# Nanobody substitutions against a UPF0033 domain protein

Target, a UPF0033 domain-containing protein from unclassified Desulfobacteraceae: MLQKNIHHLDIRGAIAPITFLQVNRAFREMKHGEILEIQGDDADTRQDIFQVMNMFHYQIVGIEDRKTFFRICLKKR

Starting binder, a 113-residue nanobody (VHH): EVQLVESGGGVVQPGGSLRLSCVASRITVSNNVMAWYRQTPGNQRDWLATINPKDITNYADSVKGRFTVSRDNAKNTVYLQMNSLRPEDTALYYCRDENGGYWGQGTLVTVSS

Predicted starting complex, target first:
């Protein structure tokens, strides 16, 4: 059975520093090769994702920016 | 204030190549996730490529194998090498500092026979 997990983190309506902690915790708990899909709606929380990710080895699989939301997909290395 | 200035856009025939440059001020490109996006009229800006502080590059499927992002830390500049250009690559191309949320003003690429 394929065990590739895609983790979903919805931070719409959330603000820093809680969003920083949520992303940090979610990514730290992932296994190598797993994907975190982050959905949010605030420019400051979007920027926090990239600051959090400086602490990890990761790949960006995709970035989608829409008028009312963003979605960022990160693969853990 | 942070500034990102794109250049290198122009008119090129299908199959041709262009190299875009993004010169940054007030940030250090090697410390940030730097990205390229493009936009056609009436559409949202589409992500194309990133380069992070550890020199890891990532590409959207639509450009993988044809576009290469790189940087020159001494010149505080990020590049996008575009090869095998197609008419659908015609767009306004933007550099972005993902950590700070800053955009450049864009450089126009037109791929036309």
């Amino acid at each position: 059975m394929l065990q590739k997990n895609i983790h979903h983190l919805d931070i719409r309506g959330a603000i820093a520093p809680i969003t920083f902690l949520q992303v940090n915790r979610a990514f730290r708990e992932m296994k190598h090769g797993e994907i975190l899909e982050i959905q949010g709606d605030d420019a400051d929380t979007r920027q926090d994702i990239f600051q959090v990710m400086n602490m990890f080895h990761y790949q960006i699989v995709g970035i989608e920016d829409r008028k009312t939301f963003f979605r960022i997909c990160l693969k853990k290395r | 204030e942070v500034q990102l200035v794109e250049s290198g856009g122009g008119v090129v025939q299908p199959g041709g190549s262009l190299r875009l440059s993004c010169v940054a001020s007030r940030i250090t490109v090697s410390n940030n996730v730097m990205a390229w996006y493009r936009q056609t009229p009436g559409n949202q800006r589409d992500w194309l490529a990133t380069i992070n502080p550890k020199d890891i590059t990532n590409y959207a499927d639509s450009v993988k194998g044809r576009f290469t992002v790189s940087r020159d830390n001494a010149k505080n500049t990020v590049y996008l090498q575009m090869n095998s250009l197609r008419p659908e690559d015609t767009a306004l191309y933007y550099c972005r500092d993902e950590n700070g949320g800053y955009w450049g003003q864009g450089t126009l690429v037109t791929v036309s026979s």

Residues are numbered sequentially along each chain, not by an antibody scheme. All structures here are models, and all effects on binding are predicted from them rather than measured.

The site has a helical part and a strand part. On the helix, target Arg46 forms a salt bridge with binder Glu98 and a hydrogen bond with binder Tyr37, while target Phe50 lies against binder Val33 and Glu98. Along the strand, binder Trp47 covers target Ile60 to Ile63, with the binder's CDR2 at one end and its Gln44 and Arg96 at the other. Each variant is compared with its parent, the best design so far.

1. Should Arg96Pro be made in CDR3, recognition of the target is predicted to deteriorate. Binder Arg96 forms a salt bridge with target Asp65, though it also sits near the like charge of target Arg46. Proline removes both interactions, and the variant has no reliable pose. Its rigid ring and missing amide hydrogen may distort the base of CDR3, so the lost charge need not be the cause.

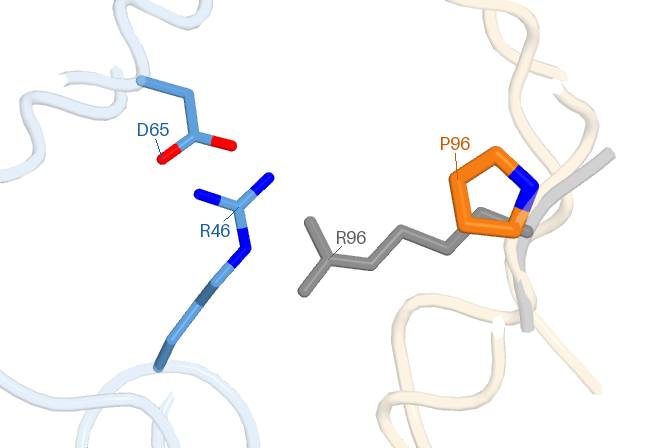
Arg96Pro beside target Arg46 and Asp65, with the old side chain in gray, the new one in orange and target residues in blue. Only one of the repeated predictions is pictured each time, with dashes for its possible hydrogen bonds; the discussion ignores those that don't recur across predictions.

2. Ile56Ser in CDR2 with Glu98Asn in CDR3 probably impairs binding severely, according to the models. Binder Ile56 only grazes target Tyr58 and Arg77, whereas Glu98 pairs with target Arg46 and rests on Phe50. Neutral asparagine cannot keep that salt bridge, which makes it the likelier cause, but the substitutions come together and the new contacts are uncertain.

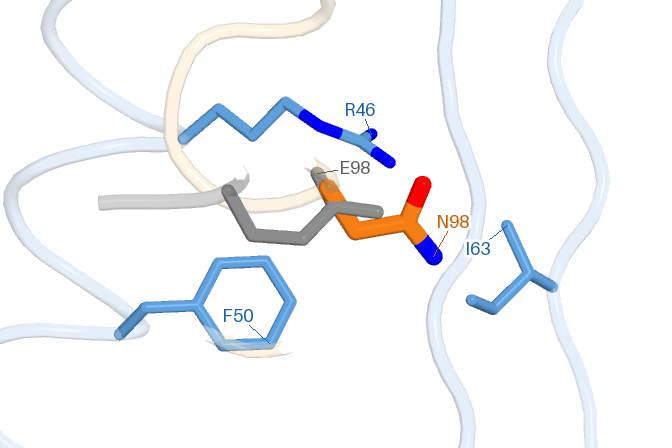
Glu98Asn with target Arg46, Phe50 and Ile63.

3. Applied together, Thr50Ile, Asn58Ser and Glu98Asp are predicted to be highly detrimental to binding. In the parent's CDR2, Thr50 touches target Ile60, and Asn58 lies against target Gln59 and Ile60, hydrogen bonding to the latter's backbone. The variant cannot be placed with confidence. Aspartate may be too short to reach target Arg46 well, though no single substitution can be blamed.

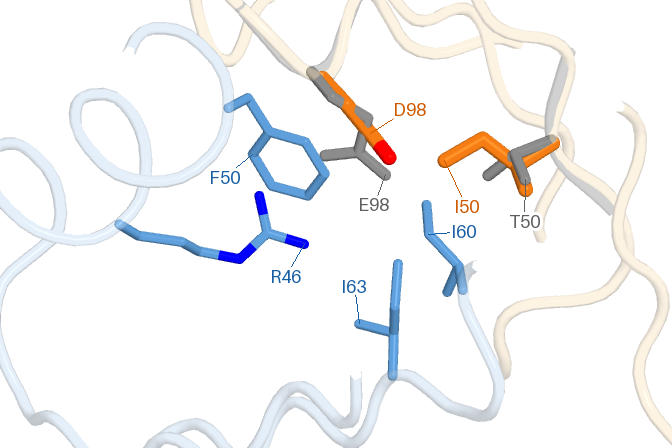
Glu98Asp and Thr50Ile, overlaid on the parent's pose, with target Arg46, Phe50, Ile60 and Ile63.

4. With Asn58Tyr in place, modelled binding is much weaker than for the parent. The binder's asparagine fits closely against target Gln59 and Ile60, and the tyrosine version finds no convincing position on the target. A plausible reading is that an aromatic ring has no room so near the strand.

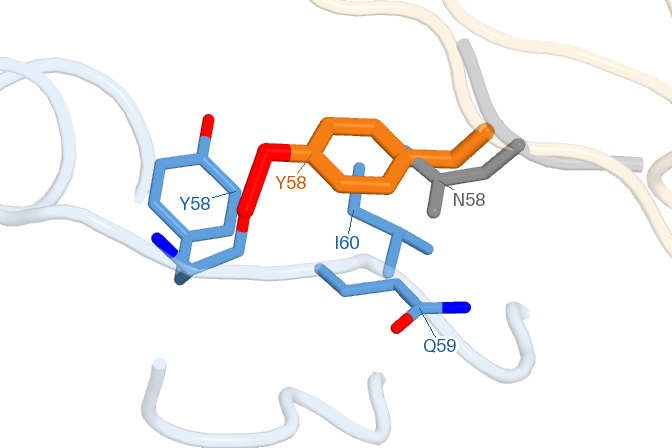
Binder Asn58Tyr with target Tyr58, Gln59 and Ile60.

5. The variant carrying Ile56Trp, Asn58Trp and Asn99Leu, modelled with the target, is seemingly a far weaker binder. In the parent, Ile56 is peripheral and CDR3 Asn99 only brushes target Gln47, Phe50 and Gln51. No dependable complex emerges. Crowding at binder position 58 would agree with variant 4, although the other substitutions may contribute.

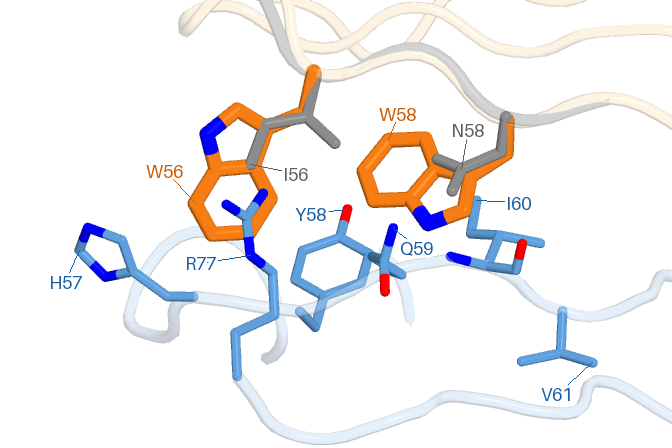
Asn58Trp and Ile56Trp, overlaid on the parent's pose, with target His57 to Val61 and Arg77.

6. For Asn58Phe, the prediction is greatly weakened binding relative to the parent. The asparagine's contacts with target Gln59 and Ile60 give way to an uncertain pose. Phenylalanine lacks tyrosine's hydroxyl yet also fares badly, which points to the bulk of the ring.

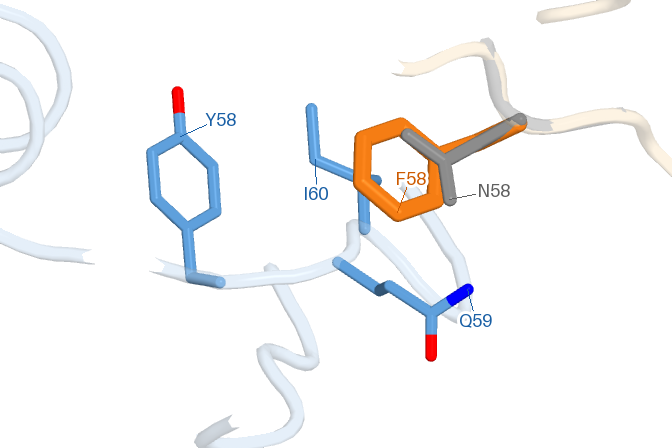
Binder Asn58Phe, overlaid on the parent's pose, with target Tyr58, Gln59 and Ile60.

7. Should Thr50Val, Glu98Lys and Gly101Ser be made, recognition is expected to deteriorate sharply. Valine removes a hydroxyl beside target Ile60, serine adds a side chain where CDR3 skims target Gln47, and lysine reverses the charge facing target Arg46. Repulsion is the simplest explanation, but it is not isolated here and there is no trustworthy pose to inspect.

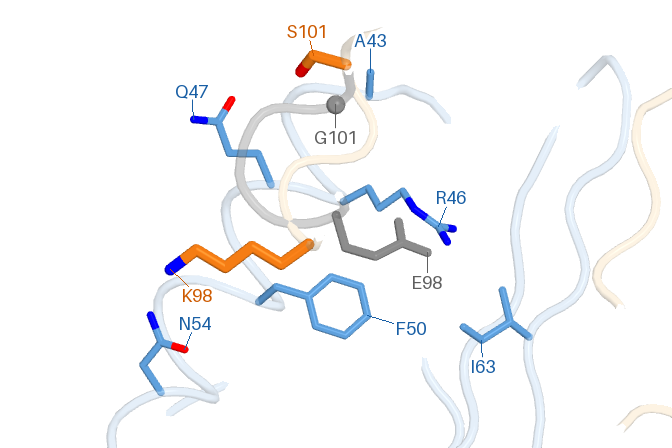
Glu98Lys and Gly101Ser with target residues including Arg46, Gln47 and Phe50.

8. Asn52Ile with Ile56Val, both in CDR2, probably makes little difference to computed binding. Binder Ile52 settles against target Tyr58 and Ile60, where asparagine only grazes Tyr58, and Val56 stays marginal. Meanwhile binder Trp47 loses target Ile60, and binder Glu98 gains target Ile63 but approaches the like charge of Asp65. These changes may cancel out, and the starting design remains the parent.

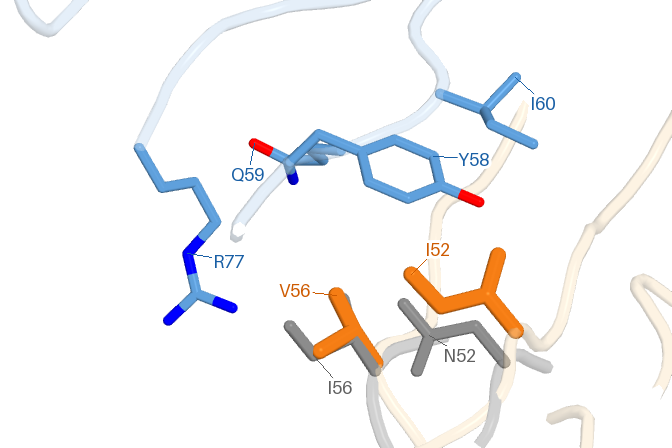
Asn52Ile and Ile56Val with target Tyr58, Gln59, Ile60 and Arg77.

9. Applied to this binder, Lys54Gly in CDR2 and Arg96Ala are predicted to be beneficial for binding. Neither new residue keeps a steady contact: the lysine's light touch on target Asn54 and His57 goes, as do the arginine's bridge to target Asp65 and its closeness to Arg46. The pose shifts, and hydrogen bonds form from binder Asn52 to the backbone of target Tyr58, from binder Asn99 to the backbone of target Phe50, and from the Asn99 backbone to target Gln51. This reseating may explain the gain, which cannot be assigned to either substitution. Both are carried forward.

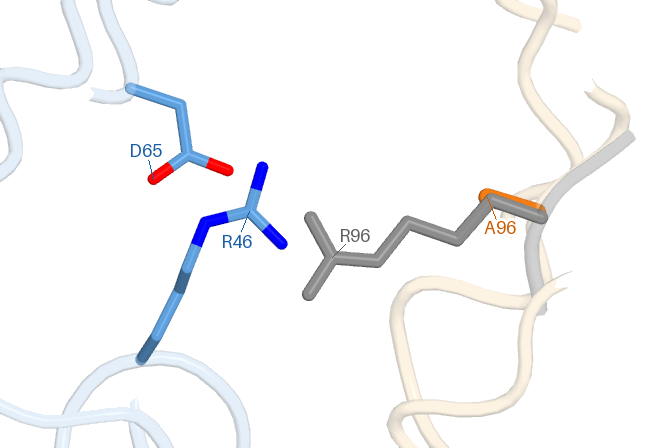
Arg96Ala with target Arg46 and Asp65.

10. With Thr28Ile, Ile56Thr and Ala96Arg in place, predicted binding is stronger than for the parent. Binder position 28, in CDR1, has no stable contact before or after. Binder Ile56, now resting on target Gln59 and Arg77, becomes a threonine that only brushes them and Tyr58. Binder Arg96 regains its salt bridge to target Asp65, along with its proximity to Arg46. The bridge may help, but variant 9 improves while losing it, so the contacts leave the cause open. This variant becomes the parent.

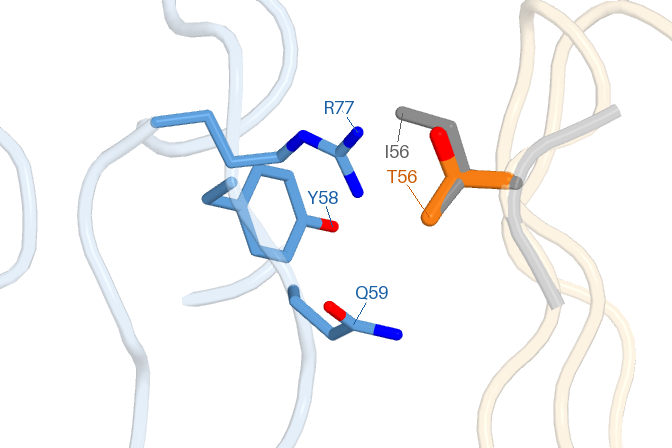
Ile56Thr with target Tyr58, Gln59 and Arg77.

11. The Asn58Asp variant, modelled in complex with the target, appears to bind far more weakly. The asparagine's fit against target Gln59 and Ile60 is replaced by no clear arrangement. Aspartate is about the same size, so bulk is an unlikely cause. More plausibly, a negative charge is costly to bury against the strand's backbone.

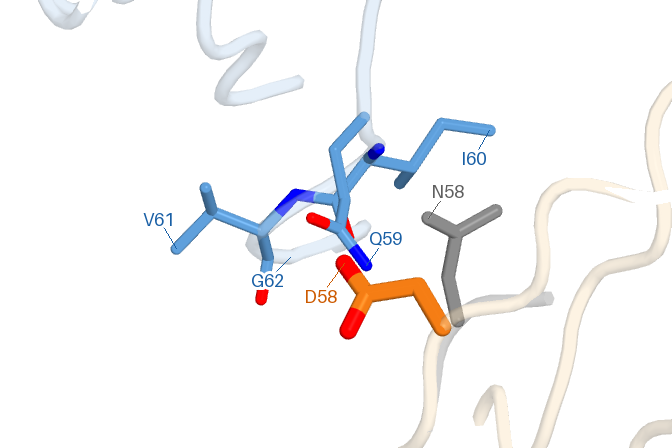
Asn58Asp, overlaid on the parent's pose, with target Gln59, Ile60, Val61 and Gly62.

12. For Glu98Lys alone, the computed call is binding much weakened relative to the parent. The glutamate bridges to target Arg46 and leans on Phe50, while lysine would set one positive charge against another and yields no settled pose. Charge reversal could therefore be enough to explain variant 7 as well.

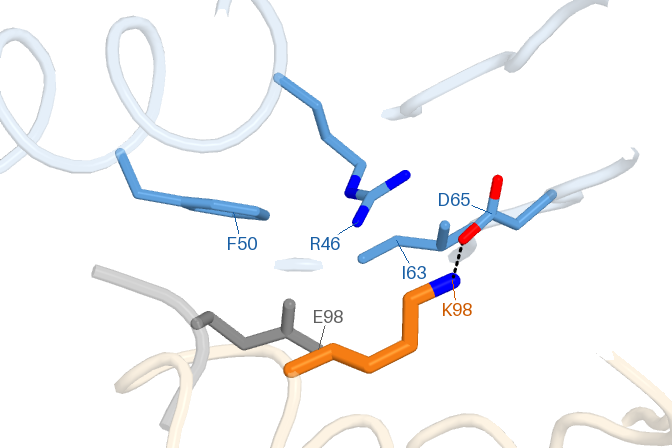
Glu98Lys with target Arg46, Phe50, Ile63 and Asp65.

13. Should Asn58Gly be made, recognition of the target is predicted to improve greatly. Glycine gives up the hydrogen bond to the target Ile60 backbone and hardly reaches Gln59 or Ile60. In exchange, binder Asn52 now packs against target Tyr58, and binder Thr56 against target Gln59. Removing the side chain, or freeing the backbone, seems to let CDR2 seat better, and that apparently outweighs the hydrogen bond. Gly58 is carried forward in the new parent.

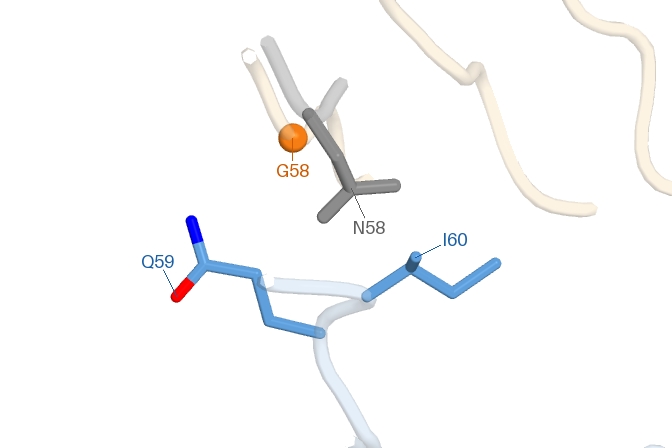
Asn58Gly with target Gln59 and Ile60.

14. Arg96Asp with Gly101Ala probably impairs modelled binding severely. Aspartate might suit target Arg46, but it replaces the salt bridge to target Asp65 with a like charge. Alanine adds a methyl group where CDR3 passes target Gln47 and may restrict the loop. With the pose unresolved, either could be responsible.

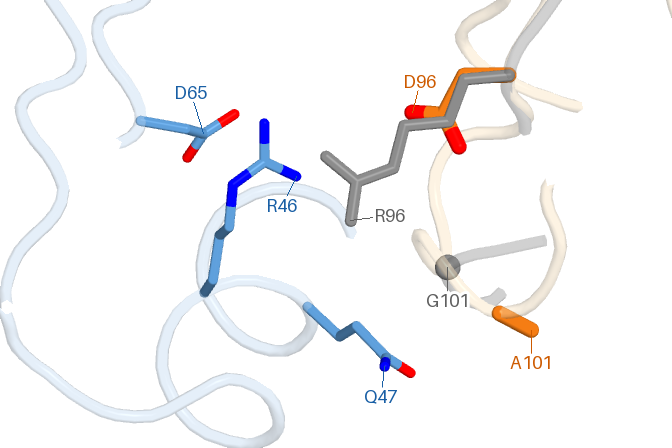
Arg96Asp and Gly101Ala, overlaid on the parent's pose, with target Arg46, Gln47 and Asp65.

15. Applied to the parent, Gly58Tyr and Glu98Met are predicted to be strongly detrimental to binding. Tyrosine puts a ring beside target Gln59 and Ile60, already unfavorable in variant 4. Methionine could in principle cover target Phe50 but cannot form a salt bridge with Arg46. Both may contribute, and no reliable complex distinguishes them.

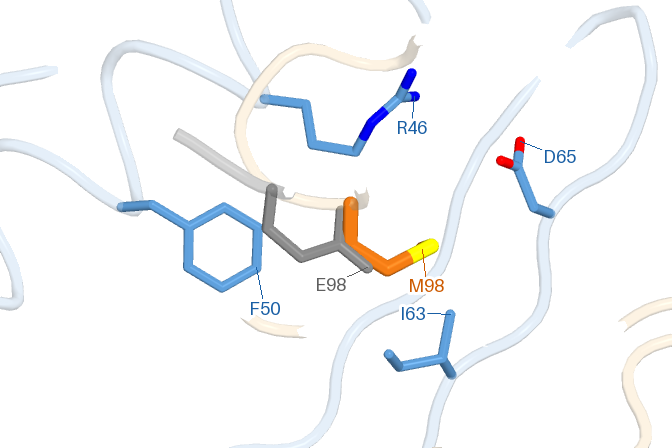
Glu98Met with target Arg46, Phe50, Ile63 and Asp65.

16. With Gly58Asp and Glu98Asp in place, binding is expected to be far weaker than for the parent. The first brings a charge next to target Gln59 and Ile60, and the second shortens the partner of target Arg46. The resulting pose is doubtful. Aspartate at binder position 58 is harmful alone in variant 11, so the cost of the shorter acid at 98 remains unknown.

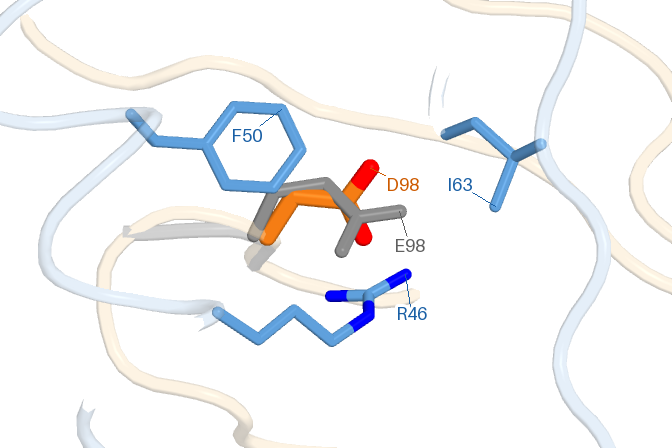
Glu98Asp, overlaid on the parent's pose, with target Arg46, Phe50 and Ile63.

The best design is variant 13, which differs from the start by Thr28Ile, Lys54Gly, Ile56Thr and Asn58Gly. It is predicted to bind far better than the starting nanobody, and its interface is modelled with confidence.

Final sequence: EVQLVESGGGVVQPGGSLRLSCVASRIIVSNNVMAWYRQTPGNQRDWLATINPGDTTGYADSVKGRFTVSRDNAKNTVYLQMNSLRPEDTALYYCRDENGGYWGQGTLVTVSS

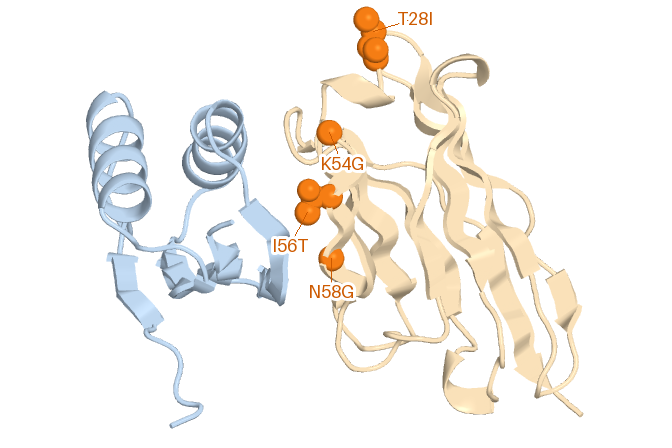
The final complex, with the target in pale blue, the binder in pale orange and side chains that differ from the start as orange spheres.

The predictions favor a binder that holds both helix and strand. On the helix they favor glutamate at binder position 98, paired with target Arg46 and lying on Phe50. Every variant that replaces it does much worse, though only lysine is tested alone. Binder Val33 and Tyr37 support this patch, while Trp47, Thr50 and Gln44 pack along the strand; none of these is varied by itself. Binder position 96 accommodates arginine, which pairs with target Asp65, and apparently alanine. Proline is disfavored there and aspartate is suspect.

In CDR2, the predictions favor glycine at binder position 58, with small polar neighbors making the contacts: Asn52 with target Tyr58, and Thr56 and the Thr57 backbone with target Gln59. The clearest things to avoid are an aromatic ring or aspartate at binder position 58, and a positive charge at binder position 98.